Nanobody variants against a bacterial thymidine kinase

An isoleucine on a strand, just ahead of two closely spaced cysteines, is the landmark of this site on thymidine kinase from the Terrabacteria group. All the structures and outcomes here are computed, so the ranking reflects predicted interfaces rather than measured affinities.

The target sequence is: MYFLNRNAKIGWVEVITGCMFAGKTEEFIRRIVRLSYAKFKIQVFKPAIDNRYSNDNVVSHSQKSIKAISVNNTKELLAKLAPYTDVVGIDEVQFFDNEIVKVADDLANKGIIVIVNGLDKDFRAEPFLNVEQLMSKAEEVKKLHAICVKCGNLANRTQRLINGKPANYHDPIVLIGEKDKYEARCRHCHEVVY

The starting nanobody is: QLQLVESGGGLVQAGGSMRLSCAASGSISNDIMGWHRQAPGKQRELVAAILGGNPFYDDSVKGRFTISRDNTKNTVYLQMNSLKVEDTAVYYCARARYSDPFKLYWGQGTQVTVSS

Computed backbone of the complex, before any changes:
Amino acid sequence: MYFLNRNAKIGWVEVITGCMFAGKTEEFIRRIVRLSYAKFKIQVFKPAIDNRYSNDNVVSHSQKSIKAISVNNTKELLAKLAPYTDVVGIDEVQFFDNEIVKVADDLANKGIIVIVNGLDKDFRAEPFLNVEQLMSKAEEVKKLHAICVKCGNLANRTQRLINGKPANYHDPIVLIGEKDKYEARCRHCHEVVY
Amino acid sequence: QLQLVESGGGLVQAGGSMRLSCAASGSISNDIMGWHRQAPGKQRELVAAILGGNPFYDDSVKGRFTISRDNTKNTVYLQMNSLKVEDTAVYYCARARYSDPFKLYWGQGTQVTVSS
């Protein structure tokens, strides 16, 4: 995407964000695949809790699947970073500890292209702090939108439903279970119970 | 210039079925695609929309209409079943590009007339 300085190793941070069902994973994969055609050395990392990630709706398509390295935290990401890597992709970045913000910045300062993908808000519509900070530090931010299931307007909020009813504000941010359901809603249709 | 071309409209009896098609220029795989309709003397209203595999339907058409897409043909469809006289309208294909989802692109429309 940034072709102006291809003769010098220049790093930067790109943030792909938005609510669930906004197409973040599709955009993330597309950017990584495009860079792979430019013969960059690419590593993609994802958090080890990714079995919850299977509830994200991935658009059915002909896109290539990309290999990702599961890590428990930012320290493990750094330990598994290969020498001479040109591009670092970080999937589900909201689930990383706060050190990810400094690490992404430091990698970019070393000439690495850092592409992160993650939710900007939790189910309460409160910001994930690390994503908030990454958006502020990045050269590029793409905030994607879904379709509100209630009214059809652009949606930027993730609605959690427990047994068909809005989740409680005090419920865990990461919910383990098969009974929770998520959908996209706009600001006006989004609901949280206190 | 983005083009959206609707087809499949016409005259149908109440209780009947009809399928609308919308051919888009360029890839639609990351875009919100949708159908709006405008009845005589009324404002244009959203009928259905789809992003990836995630559809939205207005309450007036839920269970009767189905939106779908074929990304290899860059085409979106509206299957309309159990048609009512109240469904009579000009149906417009709509596109919101992922790069600027606040701007809608429209087709020229196709007339659907449901006779009793």
């Amino acid at each position: 995407m940034y072709f102006l300085n291809r003769n010098a190793k220049i790093g930067w941070v790109e943030v792909i964000t938005g609510c669930m069902f906004a197409g973040k994973t599709e955009e993330f994969i597309r950017r990584i695949v495009r860079l792979s055609y430019a013969k960059f050395k690419i590593q993609v990392f994802k958090p080890a809790i990714d079995n919850r990630y299977s509830n994200d709706n991935v658009v059915s398509h002909s896109q290539k699947s990309i290999k990702a390295i599961s890590v428990n935290n930012t320290k493990e990401l750094l330990a598994k970073l290969a020498p001479y890597t040109d591009v670092v992709g970080i999937d589900e970045v909201q689930f990383f500890d706060n050190e990810i913000v400094k690490v992404a910045d430091d990698l970019a300062n070393k000439g690495i292209i850092v592409i992160v993908n993650g939710l900007d808000k939790d189910f309460r519509a409160e910001p994930f702090l690390n994503v908030e900070q990454l958006m502020s530090k990045a050269e590029e931010v793409k905030k994607l939108h879904a379709i509100c299931v209630k009214c059809g307007n652009l949606a930027n909020r993730t609605q959690r439903l427990i047994n068909g009813k809005p989740a409680n504000y005090h419920d865990p941010i990461v919910l383990i279970g098969e009974k929770d359901k998520y959908e996209a809603r706009c600001r006006h249709c989004h609901e949280v119970v206190y | 210039q983005l083009q959206l071309v609707e087809s499949g409209g016409g005259l149908v009896q109440a209780g009947g079925s009809m399928r609308l098609s919308c051919a888009a220029s360029g890839s639609i795989s990351n875009d919100i695609m949708g159908w709006h309709r405008q009845a005589p003397g009324k404002q244009r209203e959203l009928v259905a929309a789809i992003l990836g595999g995630n559809p939205f339907y207005d309450d007036s058409v839920k269970g009767r209409f189905t939106i779908s897409r074929d990304n290899t043909k860059n085409t979106v469809y509206l299957q309309m079943n159990s048609l009512k006289v109240e469904d009579t309208a000009v149906y417009y294909c709509a596109r919101a590009r992922y790069s600027d989802p606040f701007k809608l692109y429209w087709g020229q429309g196709t007339q659907v007339t449901v006779s009793s």

Numbering is sequential along each chain, without an antibody scheme. Each mutant is made from and compared with the baseline, the best design so far.

We begin with Leu51Asp in CDR2. The starting nanobody has no reliable placement on the target, so the leucine's partners are unknown. Once Leu51Asp is introduced, the nanobody becomes a weaker binder in the prediction. Its placement is also uncertain, so contacts cannot explain the difference, and we keep the leucine.

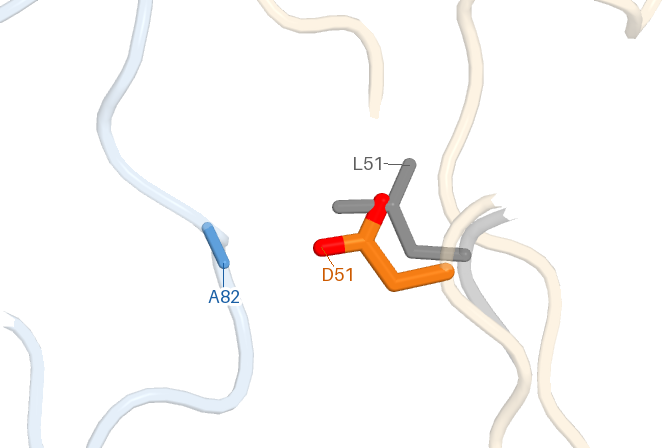
Leu51Asp near target Ala82, with the old binder laid onto the new pose, the old side chain gray, the new one orange and the target blue. These views use one predicted model apiece and draw its polar contacts as dashes; the description keeps to bonds found in a majority of the models.

Ala96Arg lengthens a CDR3 residue whose contacts are likewise undefined. The predicted effect on binding is favorable, and this becomes the baseline. The nanobody now has a credible pose, with Arg96 against Leu154 on a target strand. No salt bridge appears, so the gain probably comes from the arginine's long aliphatic stem reaching a surface that alanine cannot.

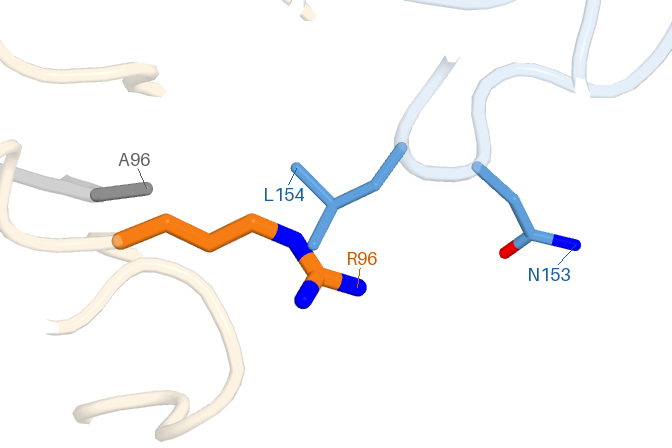
Ala96Arg beside target Asn153 and Leu154.

Leu51Ile alters a CDR2 side chain that now rests against target Ala22 and Ile147. Introducing it sharply decreases the predicted affinity, and the pose becomes unreliable. The two residues match in size and are both hydrophobic, which points to shape: a branch next to the backbone may fit poorly between these partners.

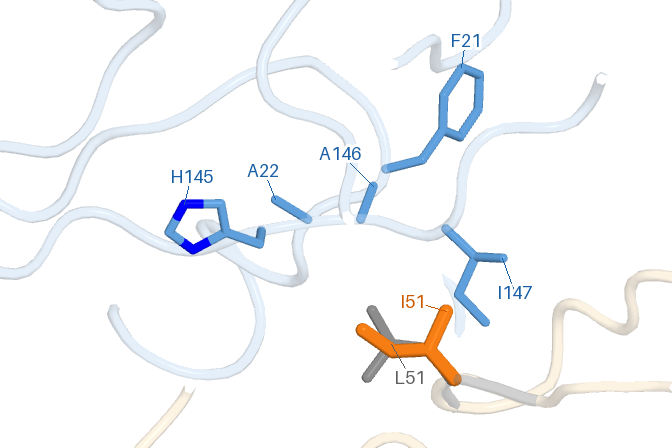
Leu51Ile laid onto the earlier pose, with target Phe21, Ala22, His145, Ala146 and Ile147.

Next door, Ile50Leu changes a residue that only grazes target Ile147. According to the prediction, this mutant binds far worse than the baseline, and it cannot be placed with confidence. So slight a contact hardly explains the loss; perhaps the isoleucine supports the conformation of CDR2.

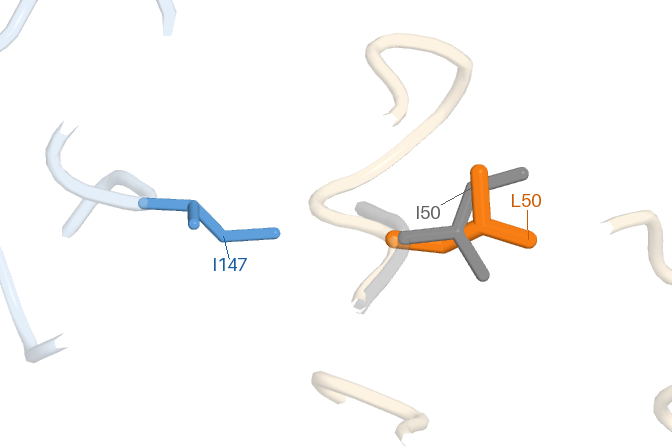
Ile50Leu laid onto the earlier pose, beside target Ile147.

In CDR3, Pro101Ile replaces a ring that lies against target Leu154. With this replacement, computed binding comes out much weaker than for the baseline, without a dependable pose. Isoleucine could supply hydrophobic contact too, so I suspect the proline's restraint on the loop backbone is what matters.

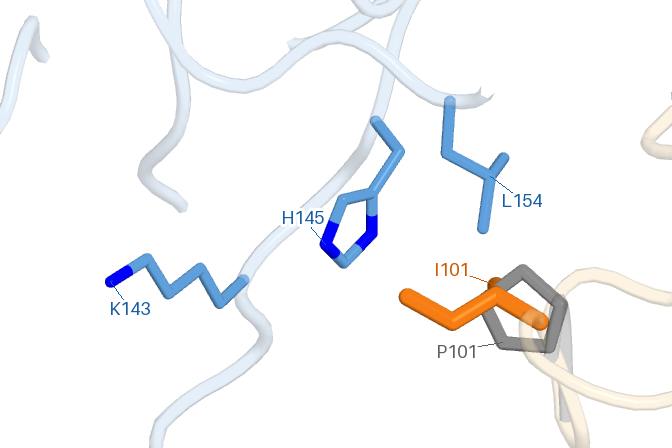
Pro101Ile laid onto the earlier pose, with target Lys143, His145 and Leu154.

Arg96Ser puts a short polar residue where the CDR3 arginine meets target Leu154. Carrying it, the nanobody is severely impaired in modelled binding and loses its defined placement. Serine and alanine both leave the pose uncertain, consistent with a need for reach at this position.

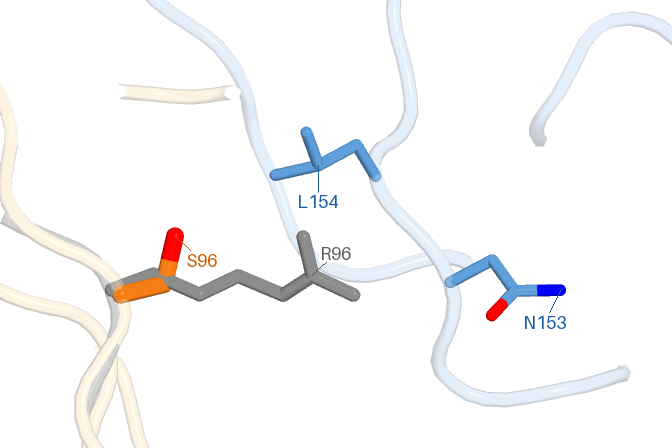
Arg96Ser laid onto the earlier pose, beside target Asn153 and Leu154.

Tyr98His changes a CDR3 residue that lies against target Glu27, Lys142 and Leu144, with a hydrogen bond to Glu27 and a backbone hydrogen bond to Lys142. Once histidine is introduced, the nanobody is predicted to be a far weaker binder. No trustworthy contacts remain to inspect. The smaller ring probably cannot both cover the target strand and reach Glu27 on the helix.

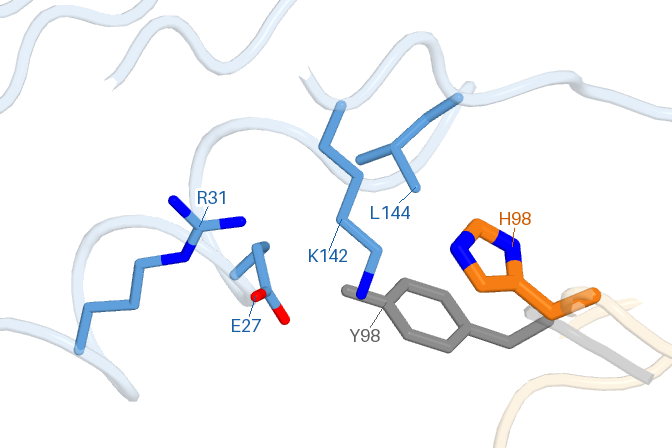
Tyr98His among target Glu27, Arg31, Lys142 and Leu144.

Tyr98Ile trades the same tyrosine, with its ring contacts and its bond to target Glu27, for an aliphatic residue. The computed effect is strongly unfavorable, and the pose is again uncertain. Neither a smaller ring nor hydrophobicity alone substitutes, suggesting that tyrosine's length, flat face and hydroxyl work together.

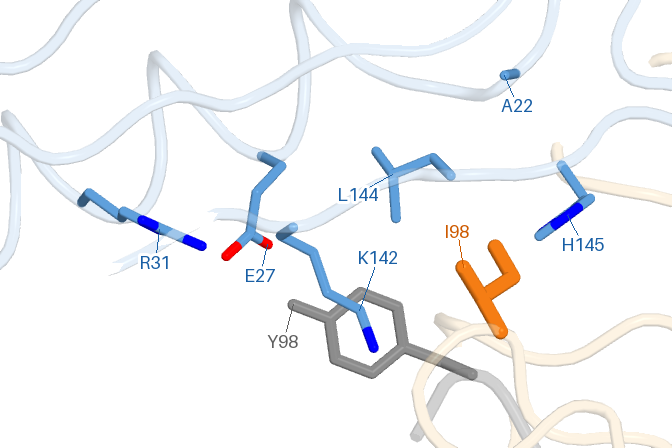
Tyr98Ile laid onto the earlier pose, near target Glu27, Arg31, Lys142 and Leu144.

Gly52Phe adds a large ring at a CDR2 position with no consistent target contact. Introducing it greatly increases the predicted affinity, and it joins Arg96 in the baseline. Phe52 settles against target Gly23 and Glu26, where a loop leads into a helix. The target glycine leaves its backbone accessible, and the ring plausibly covers this along with the glutamate's aliphatic portion.

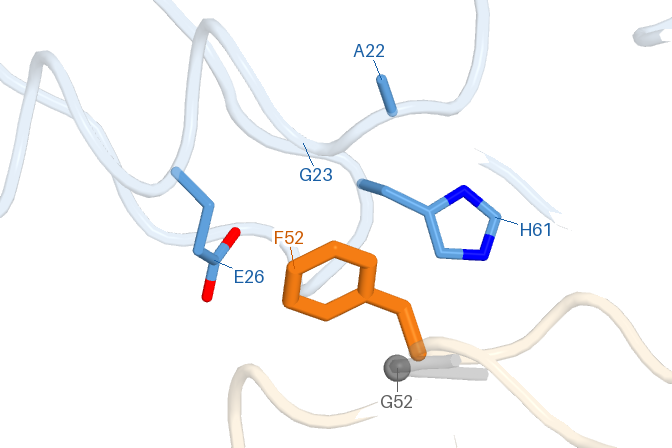
Gly52Phe with target Ala22, Gly23, Glu26 and His61.

Ala49Leu enlarges a CDR2 residue that just brushes target Ile147. The prediction has this mutant binding worse than the baseline, so alanine stays. Leu49 does contact target Ile147 and Gly152, and the nanobody's Tyr98 gains a hydrogen bond to target Arg30. However, its Leu46 leaves target Gly152 and its Leu51 leaves target Ala22. The added bulk seems to shift the interface, costing more than it gains.

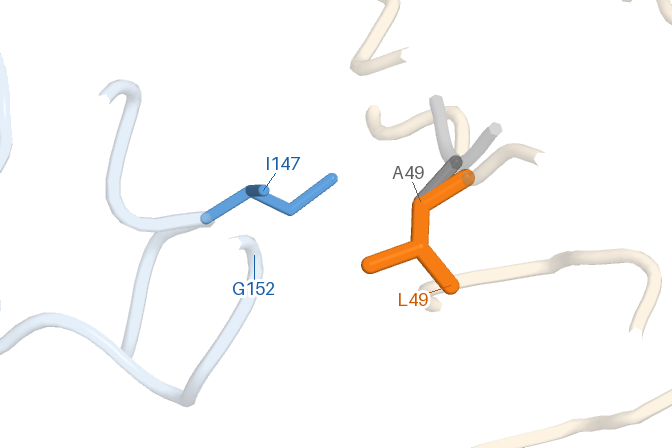
Ala49Leu beside target Ile147 and Gly152.

Asn54Gly removes a CDR2 side chain that lightly touches target Phe21, His61 and Ile147. With glycine, modelled binding comes out far weaker than for the baseline, and the placement is unreliable. Those marginal contacts do not readily account for this; glycine may make the loop too flexible.

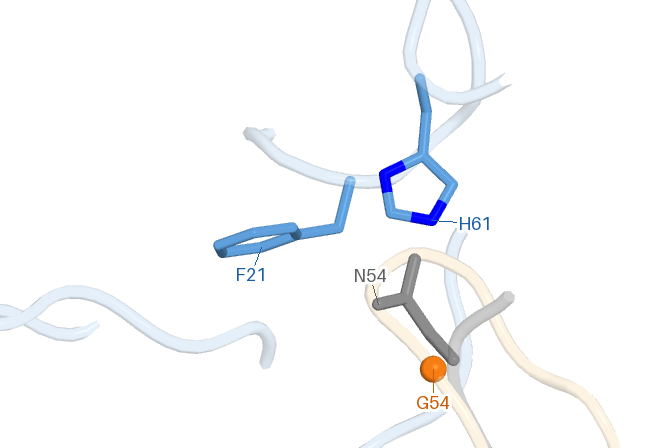
Asn54Gly laid onto the earlier pose, near target Phe21 and His61.

In CDR1, Asn30Phe replaces a residue that skims Glu26, Glu27 and Arg30 on the target helix. Carrying it, the nanobody is improved in predicted binding, and this becomes the baseline. Phe30 lies firmly against the same residues, although the nanobody's Leu51 gives up a contact with target Ala146. Charged side chains have nonpolar stems, and a ring probably covers them better than a short amide does.

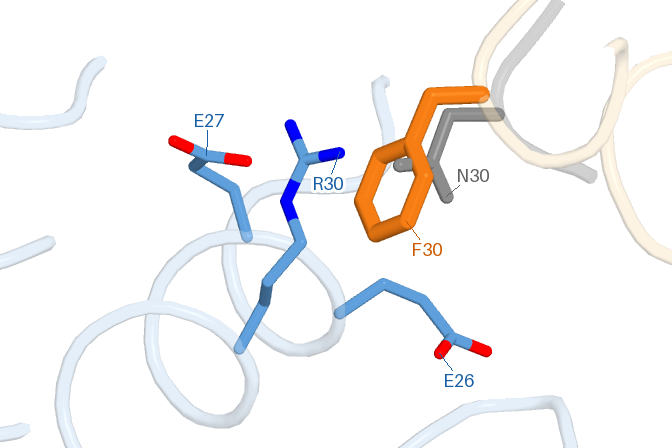
Asn30Phe with target Glu26, Glu27 and Arg30.

Leu51Phe puts a ring in place of the CDR2 leucine that contacts target Ala22 and Ile147. Once it is introduced, the nanobody becomes a much weaker binder in the model. Phe51 keeps both partners and adds target Ala146, so the contacts alone do not explain the result. As with isoleucine, I suspect a mismatch in shape, here with crowding as well.

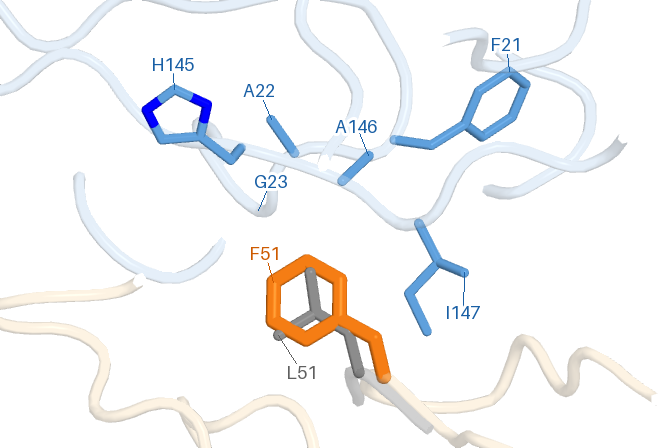
Leu51Phe among target Phe21, Ala22, Gly23, His145, Ala146 and Ile147.

Leu51Lys brings a positive charge to that same contact with target Ala22 and Ile147. Its predicted effect is strongly unfavorable, and no convincing pose emerges. Burying a charge between nonpolar partners is likely to be costly. Aspartate also lost to leucine, though in a design whose pose was uncertain.

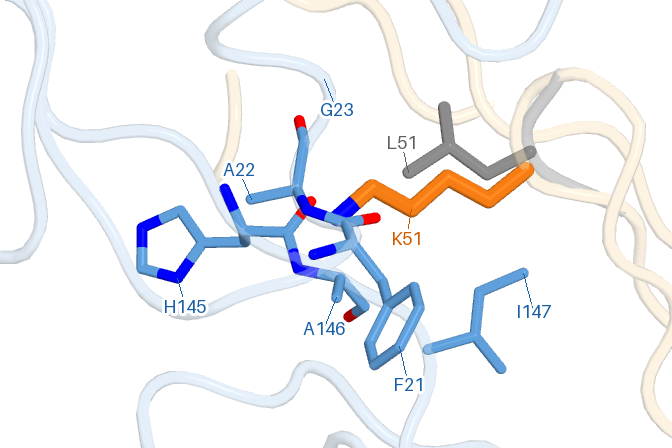
Leu51Lys laid onto the earlier pose, near target Phe21, Ala22, Ala146 and Ile147.

Ser99Ile changes a CDR3 residue in glancing contact with target Lys142. Introducing it leaves the predicted affinity essentially unchanged, and the baseline keeps serine. Isoleucine touches that lysine just as lightly, so presumably little of its extra surface is buried.

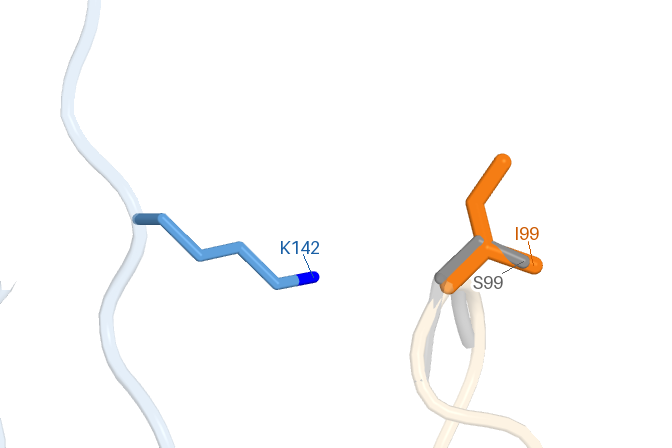
Ser99Ile beside target Lys142.

The best design overall carries Asn30Phe, Gly52Phe and Ala96Arg. It is predicted to bind far better than the start, with a confidently modelled interface.

Its sequence is: QLQLVESGGGLVQAGGSMRLSCAASGSISFDIMGWHRQAPGKQRELVAAILFGNPFYDDSVKGRFTISRDNTKNTVYLQMNSLKVEDTAVYYCARRRYSDPFKLYWGQGTQVTVSS

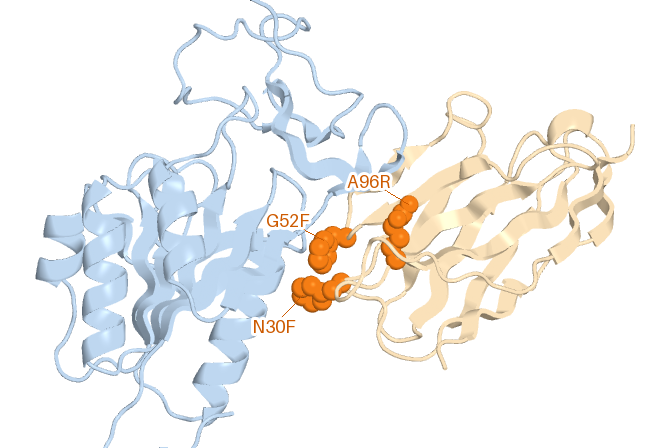
The final complex, with the target pale blue, the nanobody pale orange and the side chains that differ from the start as orange spheres.

For this target, the predictions favor close nonpolar contact around Ile147 and Leu154. The nanobody's Ile32, Leu51 and Phe56 surround the former, while Arg96, Pro101 and Phe102 meet the latter, and framework Leu46 covers target Gly152. Among the residues tried, they favor leucine at 51, a long side chain at 96 and proline at 101. Toward the target helix they favor aromatics: phenylalanines at nanobody positions 30 and 52, and a tyrosine at 98 that hydrogen bonds to target Glu27.

On the nanobody, the predictions argue against charge or altered shape at 51, extra bulk at 49, and shorter side chains at 96 or 98. They also favor keeping Ile50 and Asn54 despite their slight contacts, whereas position 99 accepts serine and isoleucine about equally.